# Nanobody mutations against a YbbR-like domain

The target is a YbbR-like domain-containing protein from Candidatus Firestonebacteria, and the sequence may represent just one domain of it. The binding site spans several strands and their neighbouring loops.

Target sequence: MPQKRIESEKIKQILKDAFTKNLRYKIIALIIAIAAWAYVSIDENITVKLDVPFKLDYSNDTGLVAIGDIPKDITVTLWGPVDSVRALGPSQVKATLEIGTPVKGDMKFEITPRNVYVPADNVKVLKVDPSKIKLNFQKYNEKK

Starting nanobody: EVQLVESGGGLVQAGGSLRLSCVASGITISNDIMAWYRQPPGNERDWVATIKDDGTVYADSVKGRFTVSRDNAKNTLYLQMNSLEPEDTATYYCWDQDNSIWGQGTLVTVSS

Folding the sequences together gives this model.
Amino acid sequence: MPQKRIESEKIKQILKDAFTKNLRYKIIALIIAIAAWAYVSIDENITVKLDVPFKLDYSNDTGLVAIGDIPKDITVTLWGPVDSVRALGPSQVKATLEIGTPVKGDMKFEITPRNVYVPADNVKVLKVDPSKIKLNFQKYNEKK
Amino acid sequence: EVQLVESGGGLVQAGGSLRLSCVASGITISNDIMAWYRQPPGNERDWVATIKDDGTVYADSVKGRFTVSRDNAKNTLYLQMNSLEPEDTATYYCWDQDNSIWGQGTLVTVSS
Repeated sequence: MPQKRIESEKIKQILKDAFTKNLRYKIIALIIAIAAWAYVSIDENITVKLDVPFKLDYSNDTGLVAIGDIPKDITVTLWGPVDSVRALGPSQVKATLEIGTPVKGDMKFEITPRNVYVPADNVKVLKVDPSKIKLNFQKYNEKK
Repeated sequence: EVQLVESGGGLVQAGGSLRLSCVASGITISNDIMAWYRQPPGNERDWVATIKDDGTVYADSVKGRFTVSRDNAKNTLYLQMNSLEPEDTATYYCWDQDNSIWGQGTLVTVSS
């Protein structure tokens, strides 16, 4: 009977060693997993391209209208935290070119990130495409 | 909700006529700067005509053949196209400058 009692104590010791030794490795693995999780959970920034509506705004008092290749949409490059950027859609981001009082003839305009409205303070506009636009301002003829 | 819908496109023989309509919903287009554009197959979008109040201006390629008009009671912009040529084959788009909205387009095919 001493042999069975000795084997039981040996088995208990082996299990205790496995728990104790594995506990150190389990704690180290937990620390590594927490560190990796924290590293991945740091706010990552992404870059996204979005096609947004283009608005052209100028004074109509001069009797002039803009003629030219009006882009249907402006492609904007957004940069910011993933959650903030992914919450933005084409209905929320708008590009507006304000000209003020036009003069007759050909005019060139630059579309810059300042022309883009983004309803998120932590999202930047890196660039826009097209960034240059050519318009011709002409008088329109009145019909009777 | 807010949209422009073009209609009246189709197949027509050269020398024929079509009238395109652009019906606005969710907005009122009276006194807006409105325009027609067209995109020929495989080509860039081209300006066709613009209307502001009762005044109009046309691209040289369509002067005398095309007439833009609007009916404020029906909230509708029209493009009357006469003496059609195969070169007029394109998808025609209605544009409202003041509200910054485009229609989906209507295809016009002019066969010889």

All structures and binding effects here are computational predictions, with no experimental measurements behind them. Numbering is sequential along each chain and follows no antibody scheme.

In the starting model, the nanobody's CDR1 and CDR2 loops meet target Val65, with CDR2 also reaching Asn60, Tyr140 and Asn141. CDR3 meets target Lys55, Tyr58 and Ile70, while the framework lies along Ile67 to Lys72. Each candidate is one mutation of the running best, initially this design.

## Candidate 1

Put simply, mutating glycine 55 to isoleucine is predicted to make this binder stick to the target far less tightly. In CDR2, Gly55 only grazes target Tyr140, Asn141 and Glu142. The variant yields no reliable binding arrangement, so its contacts cannot explain the result. A stiff, β-branched residue may fit this loop poorly.

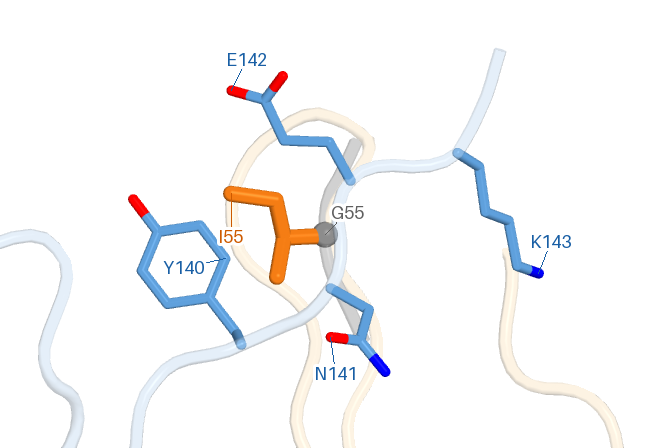
Glycine 55 to isoleucine, overlaid on the earlier pose near target Tyr140, Asn141 and Glu142, with the old side chain gray, the new one orange and target residues blue. Throughout, dashed lines are the polar contacts of just the one model drawn; the description keeps to bonds found in a majority of the models.

## Candidate 2

After mutating threonine 56 to leucine, the binder is expected to roughly match the running best in affinity. Thr56, in CDR2, makes a backbone-to-backbone hydrogen bond with target Asn141, whereas leucine merely brushes Tyr140. That bond appears dispensable, and Thr56 stays.

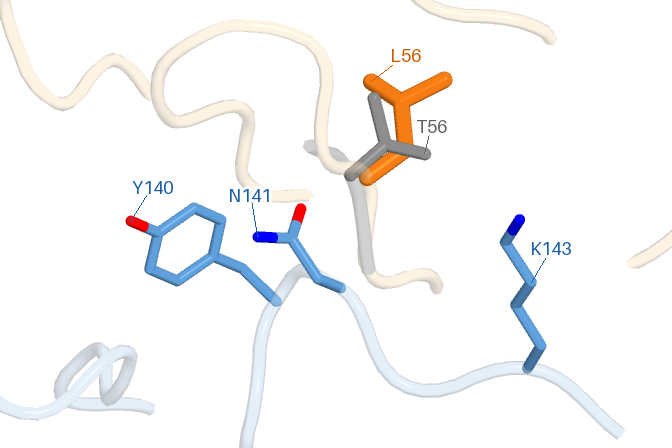
Threonine 56 to leucine beside target Tyr140, Asn141 and Lys143.

## Candidate 3

With tryptophan 95 changed to methionine, predicted binding improves. Both side chains rest against target Ile70 from CDR3, so the differences lie elsewhere. Binder Tyr37 and Trp47 now press against target Gly68, and binder Gln97 gains a hydrogen bond to the backbone of target Ala66. Binder Arg45 loses its packing with target Lys72, as does binder Trp102 with Ile70.

The slimmer, flexible methionine may keep the hydrophobic contact while letting its neighbours settle closer. This becomes the running best.

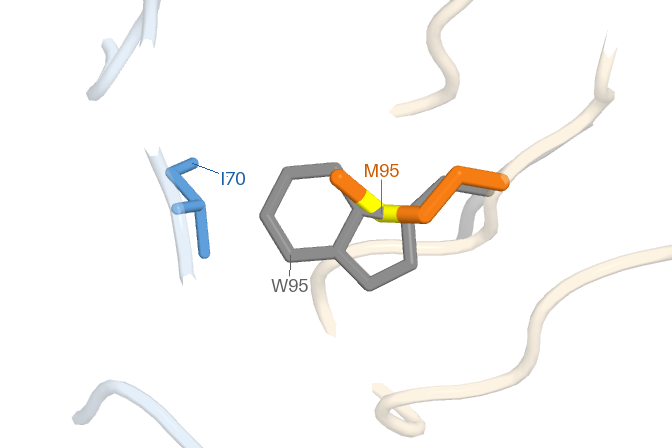
Tryptophan 95 to methionine beside target Ile70.

## Candidate 4

Logged glycine 55 to alanine. Predicted affinity for the target: worsened. Alanine sits against target Tyr140, Asn141 and Glu142, which glycine only skims. However, binder Tyr37 loses its packing with target Gly68, and backbone hydrogen bonds disappear between binder Thr56 and target Asn141 and between binder Ser100 and target Phe54. The added methyl group may nudge the whole binder out of place. Gly55 stays.

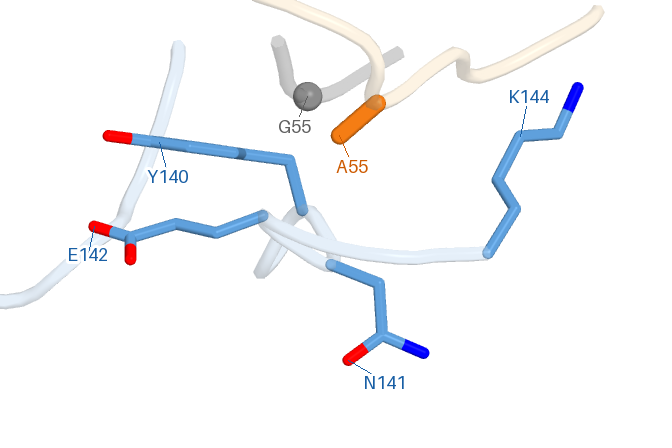
Glycine 55 to alanine beside target Tyr140, Asn141 and Glu142.

## Candidate 5

If serine 100 is changed to isoleucine, the running best is predicted to remain by far the better binder. In CDR3, Ser100 hydrogen-bonds to the backbone of target Phe54 and leans on Lys55. Isoleucine has no hydroxyl and instead contacts Phe54, Ile70 and Lys72.

Binder Arg45 gains a salt bridge with target Asp69, but binder Trp47 loses its packing with Gly68, and binder Gln97 trades packing against Tyr58 for Ile70. The new contacts apparently do not repay what is displaced.

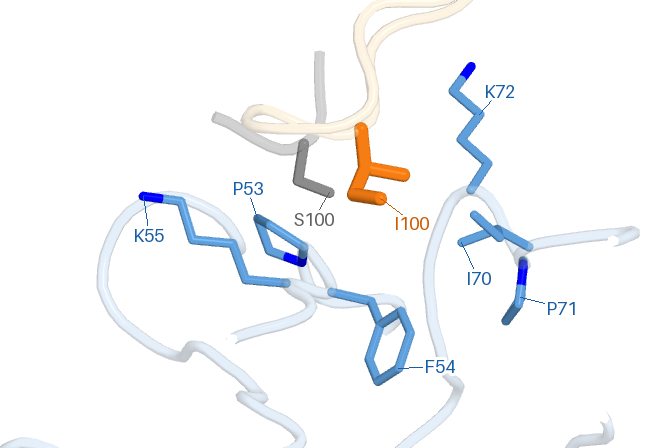
Serine 100 to isoleucine among target Phe54, Lys55, Ile70 and Lys72.

## Candidate 6

Here glutamine 97 to tyrosine is examined. Predicted binding is greatly diminished by it. In CDR3, Gln97 lies against target Tyr58 and hydrogen-bonds to both that residue and the backbone of Ala66. No trustworthy complex emerges for the variant. A rigid ring probably cannot reproduce the bonds of a flexible amide that both donates and accepts. Gln97 stays.

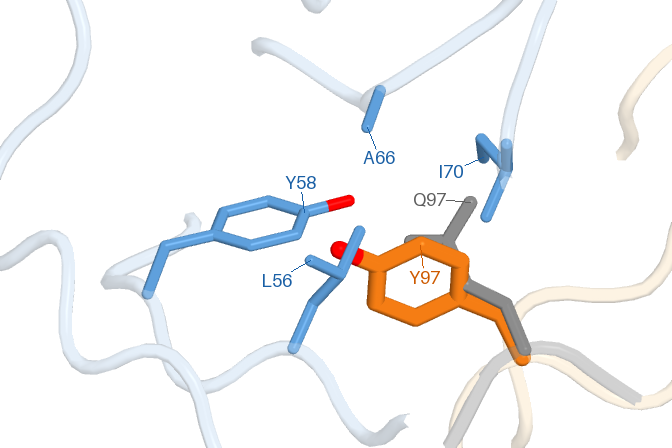
Glutamine 97 to tyrosine, overlaid on the earlier pose near target Tyr58, Ala66 and Ile70.

## Candidate 7

Put simply, isoleucine 33 to valine should leave the binder sticking about as before, according to the prediction. Either branched hydrophobic side chain contacts target Val65 from CDR1, so isoleucine's extra carbon seems to add little. Ile33 is kept.

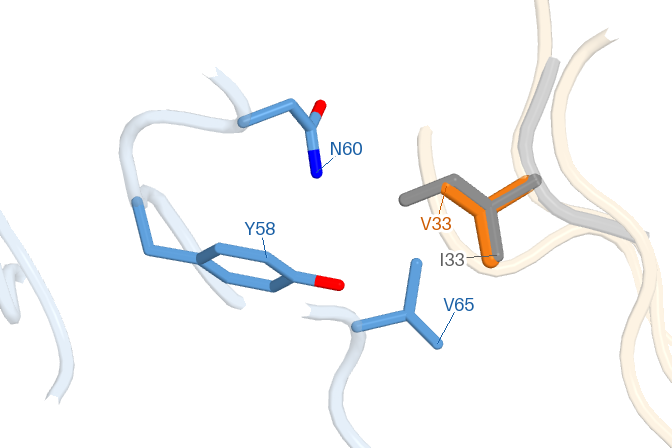
Isoleucine 33 to valine near target Tyr58, Asn60 and Val65.

## Candidate 8

After mutating glycine 55 to asparagine, the binder shows a computed loss in affinity relative to the running best. Asparagine rests against target Tyr140, and binder Gln97 picks up Ile70. As with alanine, binder Tyr37 loses its packing with target Gly68, and binder Thr56 its bond to Asn141. Closer contact with Tyr140 seems too little to offset the disturbance, and Gly55 stays.

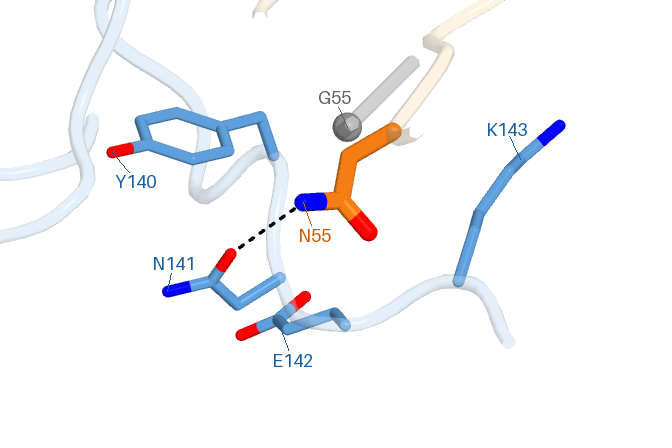
Glycine 55 to asparagine beside target Tyr140, Asn141 and Glu142.

## Candidate 9

For glutamine 97 to phenylalanine, predicted binding suffers badly, and the complex cannot be modelled with confidence. Phenylalanine has no polar group to replace glutamine's hydrogen bonds to target Tyr58 and Ala66, and it shares tyrosine's bulk. Either feature may contribute. Gln97 stays.

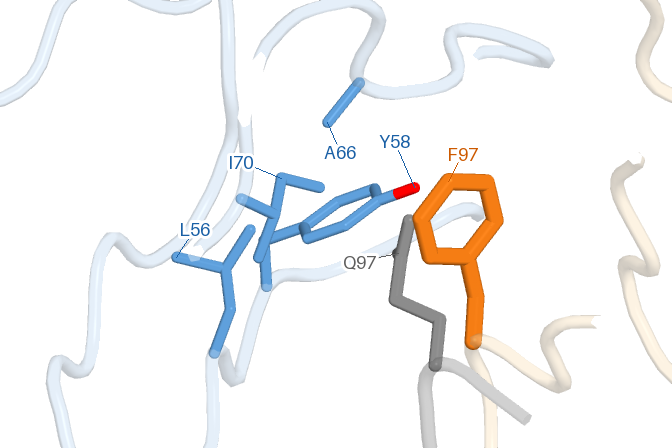
Glutamine 97 to phenylalanine near target Leu56, Tyr58, Ala66 and Ile70.

## Candidate 10

Logged glycine 55 to histidine. Predicted affinity: greatly worsened. Histidine lies against target Tyr140, but binder Val57 loses its own contact there, and binder Thr56 again loses its bond to Asn141. Binder Thr50 gains target Ile67, and binder Gln97 gains Ile70. The ring may displace its neighbours for little return, although these contacts do not explain the size of the drop. Gly55 stays.

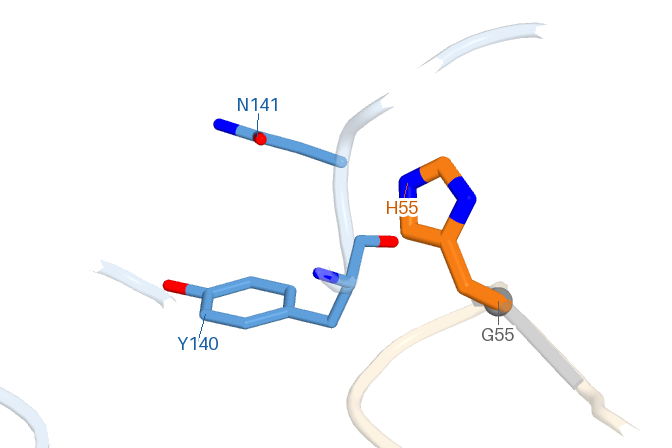
Glycine 55 to histidine near target Tyr140 and Asn141, with the old binder overlaid on the new pose.

## Candidate 11

If glycine 55 is changed to tryptophan, the running best is predicted to be outperformed. Where glycine grazes the loop around target Tyr140, the indole ring spreads across Val65, Ile67, Gln138 and Tyr140. Binder Trp47 gains a backbone hydrogen bond to target Asp69, and binder Arg45 regains Lys72, though binder Asp46 comes close to the like-charged Asp69.

Familiar losses recur: binder Tyr37's packing with Gly68, Thr56's bond to Asn141 and Val57's contact with Tyr140. The likely difference is that tryptophan reaches a hydrophobic patch that the smaller modelled replacements miss, burying enough surface to pay for the rearrangement. The new running best carries Met95 and Trp55.

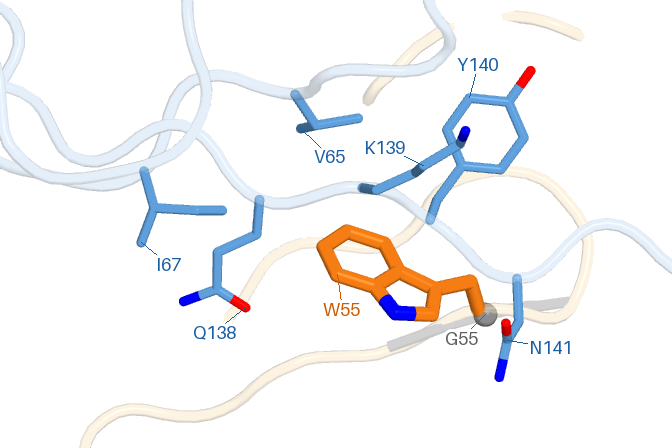
Glycine 55 to tryptophan among target Val65, Ile67, Gln138 and Tyr140, with the old binder overlaid on the new pose.

## Candidate 12

Here serine 100 to isoleucine is examined again, now alongside Trp55. Predicted binding is sharply diminished. Both residues contact target Lys55, but with isoleucine, binder Met95 loses target Ile70 and binder Gln97 loses its packing with Tyr58. The cost seems to fall on the rest of CDR3, so Ser100 stays.

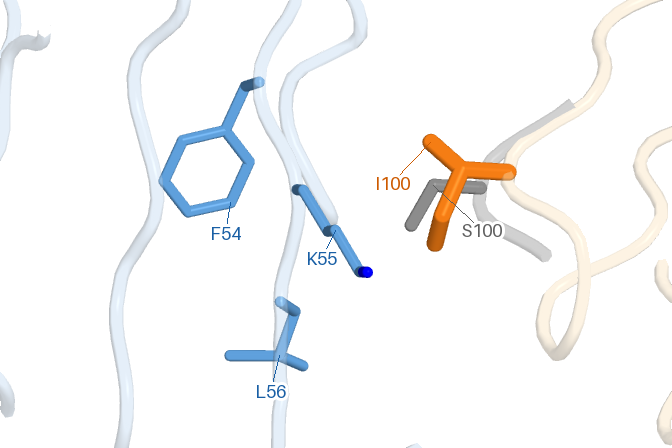
Serine 100 to isoleucine beside target Phe54, Lys55 and Leu56.

## Candidate 13

Put simply, glutamine 97 to phenylalanine in the Trp55 background is predicted to make the binder stick far less tightly. Gln97 now touches target Ile70 as well as bonding to Tyr58 and Ala66. The variant again has no dependable pose, suggesting that Trp55 cannot make up for this loss. Gln97 stays.

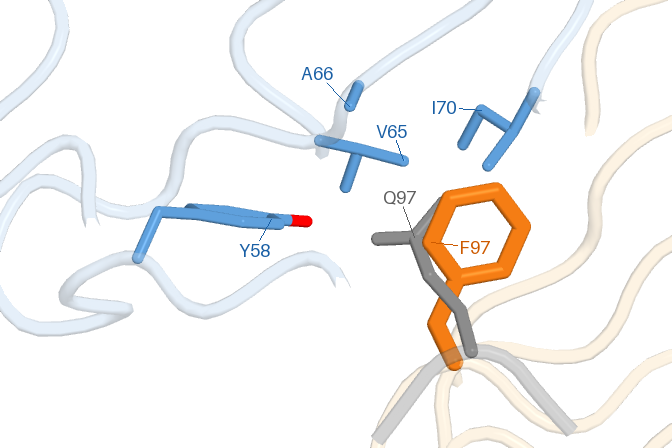
Glutamine 97 to phenylalanine near target Tyr58, Val65, Ala66 and Ile70.

## Candidate 14

After mutating aspartate 53 to histidine, the binder's expected affinity is about level with the running best. Asp53, in CDR2, has only glancing contact with target Tyr140, while histidine hydrogen-bonds to it. Such a bond may simply replace one to water, for little net gain. Asp53 is kept.

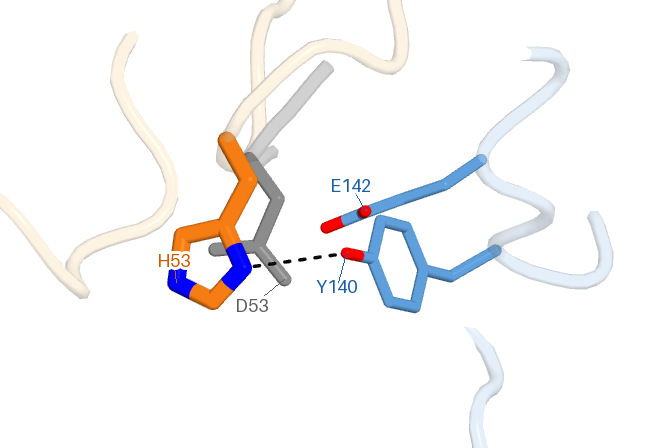
Aspartate 53 to histidine near target Tyr140 and Glu142.

## Candidate 15

With serine 100 changed to glutamate, predicted binding suffers heavily. Like serine, glutamate lies against target Lys55, but no salt bridge appears despite the opposite charges. Binder Gln97 again loses its packing with target Tyr58, suggesting that a charged replacement also unsettles CDR3. Ser100 stays.

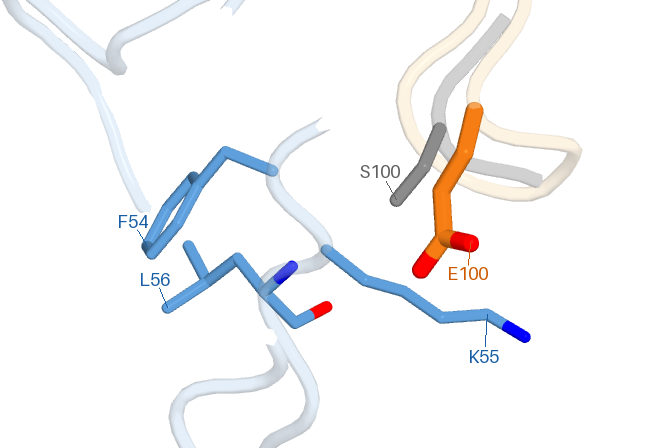
Serine 100 to glutamate beside target Phe54, Lys55 and Leu56.

## Candidate 16

Logged threonine 50 to isoleucine. Predicted affinity: much worsened. Thr50, in CDR2, sits against target Ile67, seemingly a good partner for a hydrophobic residue. Yet the variant gives no credible complex, leaving the cause uncertain. Space may be tight, or the hydroxyl may support the loop. Thr50 stays.

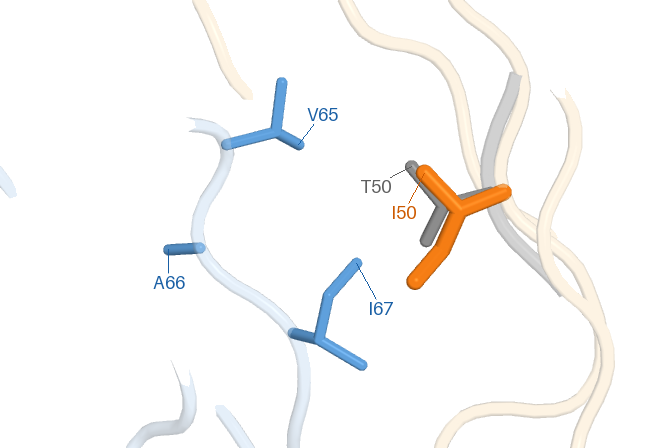
Threonine 50 to isoleucine, overlaid on the earlier pose near target Val65, Ala66 and Ile67.

## Candidate 17

If serine 100 is changed to tyrosine, the running best is predicted to remain the better binder. Tyrosine keeps the contact with target Lys55, adds Leu56 and hydrogen-bonds to the Leu56 backbone. Meanwhile, binder Met95 loses target Ile70 and binder Gln97 loses its packing with Tyr58. The added contacts may explain why this drop is milder than with isoleucine or glutamate. Ser100 stays.

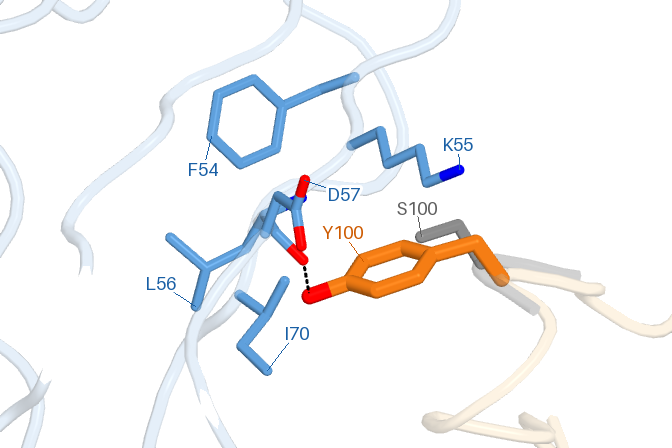
Serine 100 to tyrosine beside target Phe54, Lys55 and Leu56.

## The resulting design

The overall best is candidate 11, combining tryptophan 95 to methionine with glycine 55 to tryptophan. It is predicted to bind far better than the starting nanobody, with a confidently modelled interface.

Final sequence: EVQLVESGGGLVQAGGSLRLSCVASGITISNDIMAWYRQPPGNERDWVATIKDDWTVYADSVKGRFTVSRDNAKNTLYLQMNSLEPEDTATYYCMDQDNSIWGQGTLVTVSS

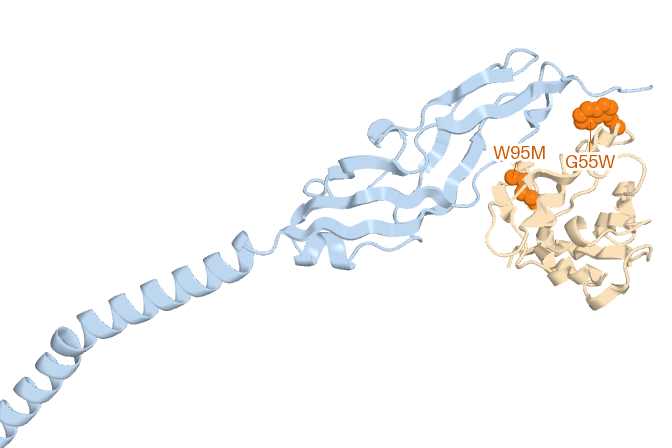
The whole complex, with the target pale blue, the binder pale orange and the side chains that differ from the start as orange spheres.

## What this target wants

The predictions favor covering target Val65, Ile67, Gln138 and Tyr140 with a large aromatic side chain, tryptophan, at binder position 55. Alanine, asparagine, histidine and isoleucine all fare worse there than glycine. Binder Ile33, Trp47, Thr50 and Val57 surround the same patch, while framework Tyr37 and Trp47 hydrogen-bond to target Gly68 and Asp69.

In CDR3, they favor a flexible hydrophobic methionine at 95 against target Ile70, glutamine at 97 bonding to Tyr58 and Ala66, and a small serine at 100 beside Lys55. Every replacement tried at 100 costs Gln97 its packing with Tyr58. The changes tried at binder positions 33, 53 and 56 make little difference.

The predictions argue against aromatic rings at 97, larger residues at 100 and isoleucine at 50, and against valuing a new contact without checking what its neighbours lose.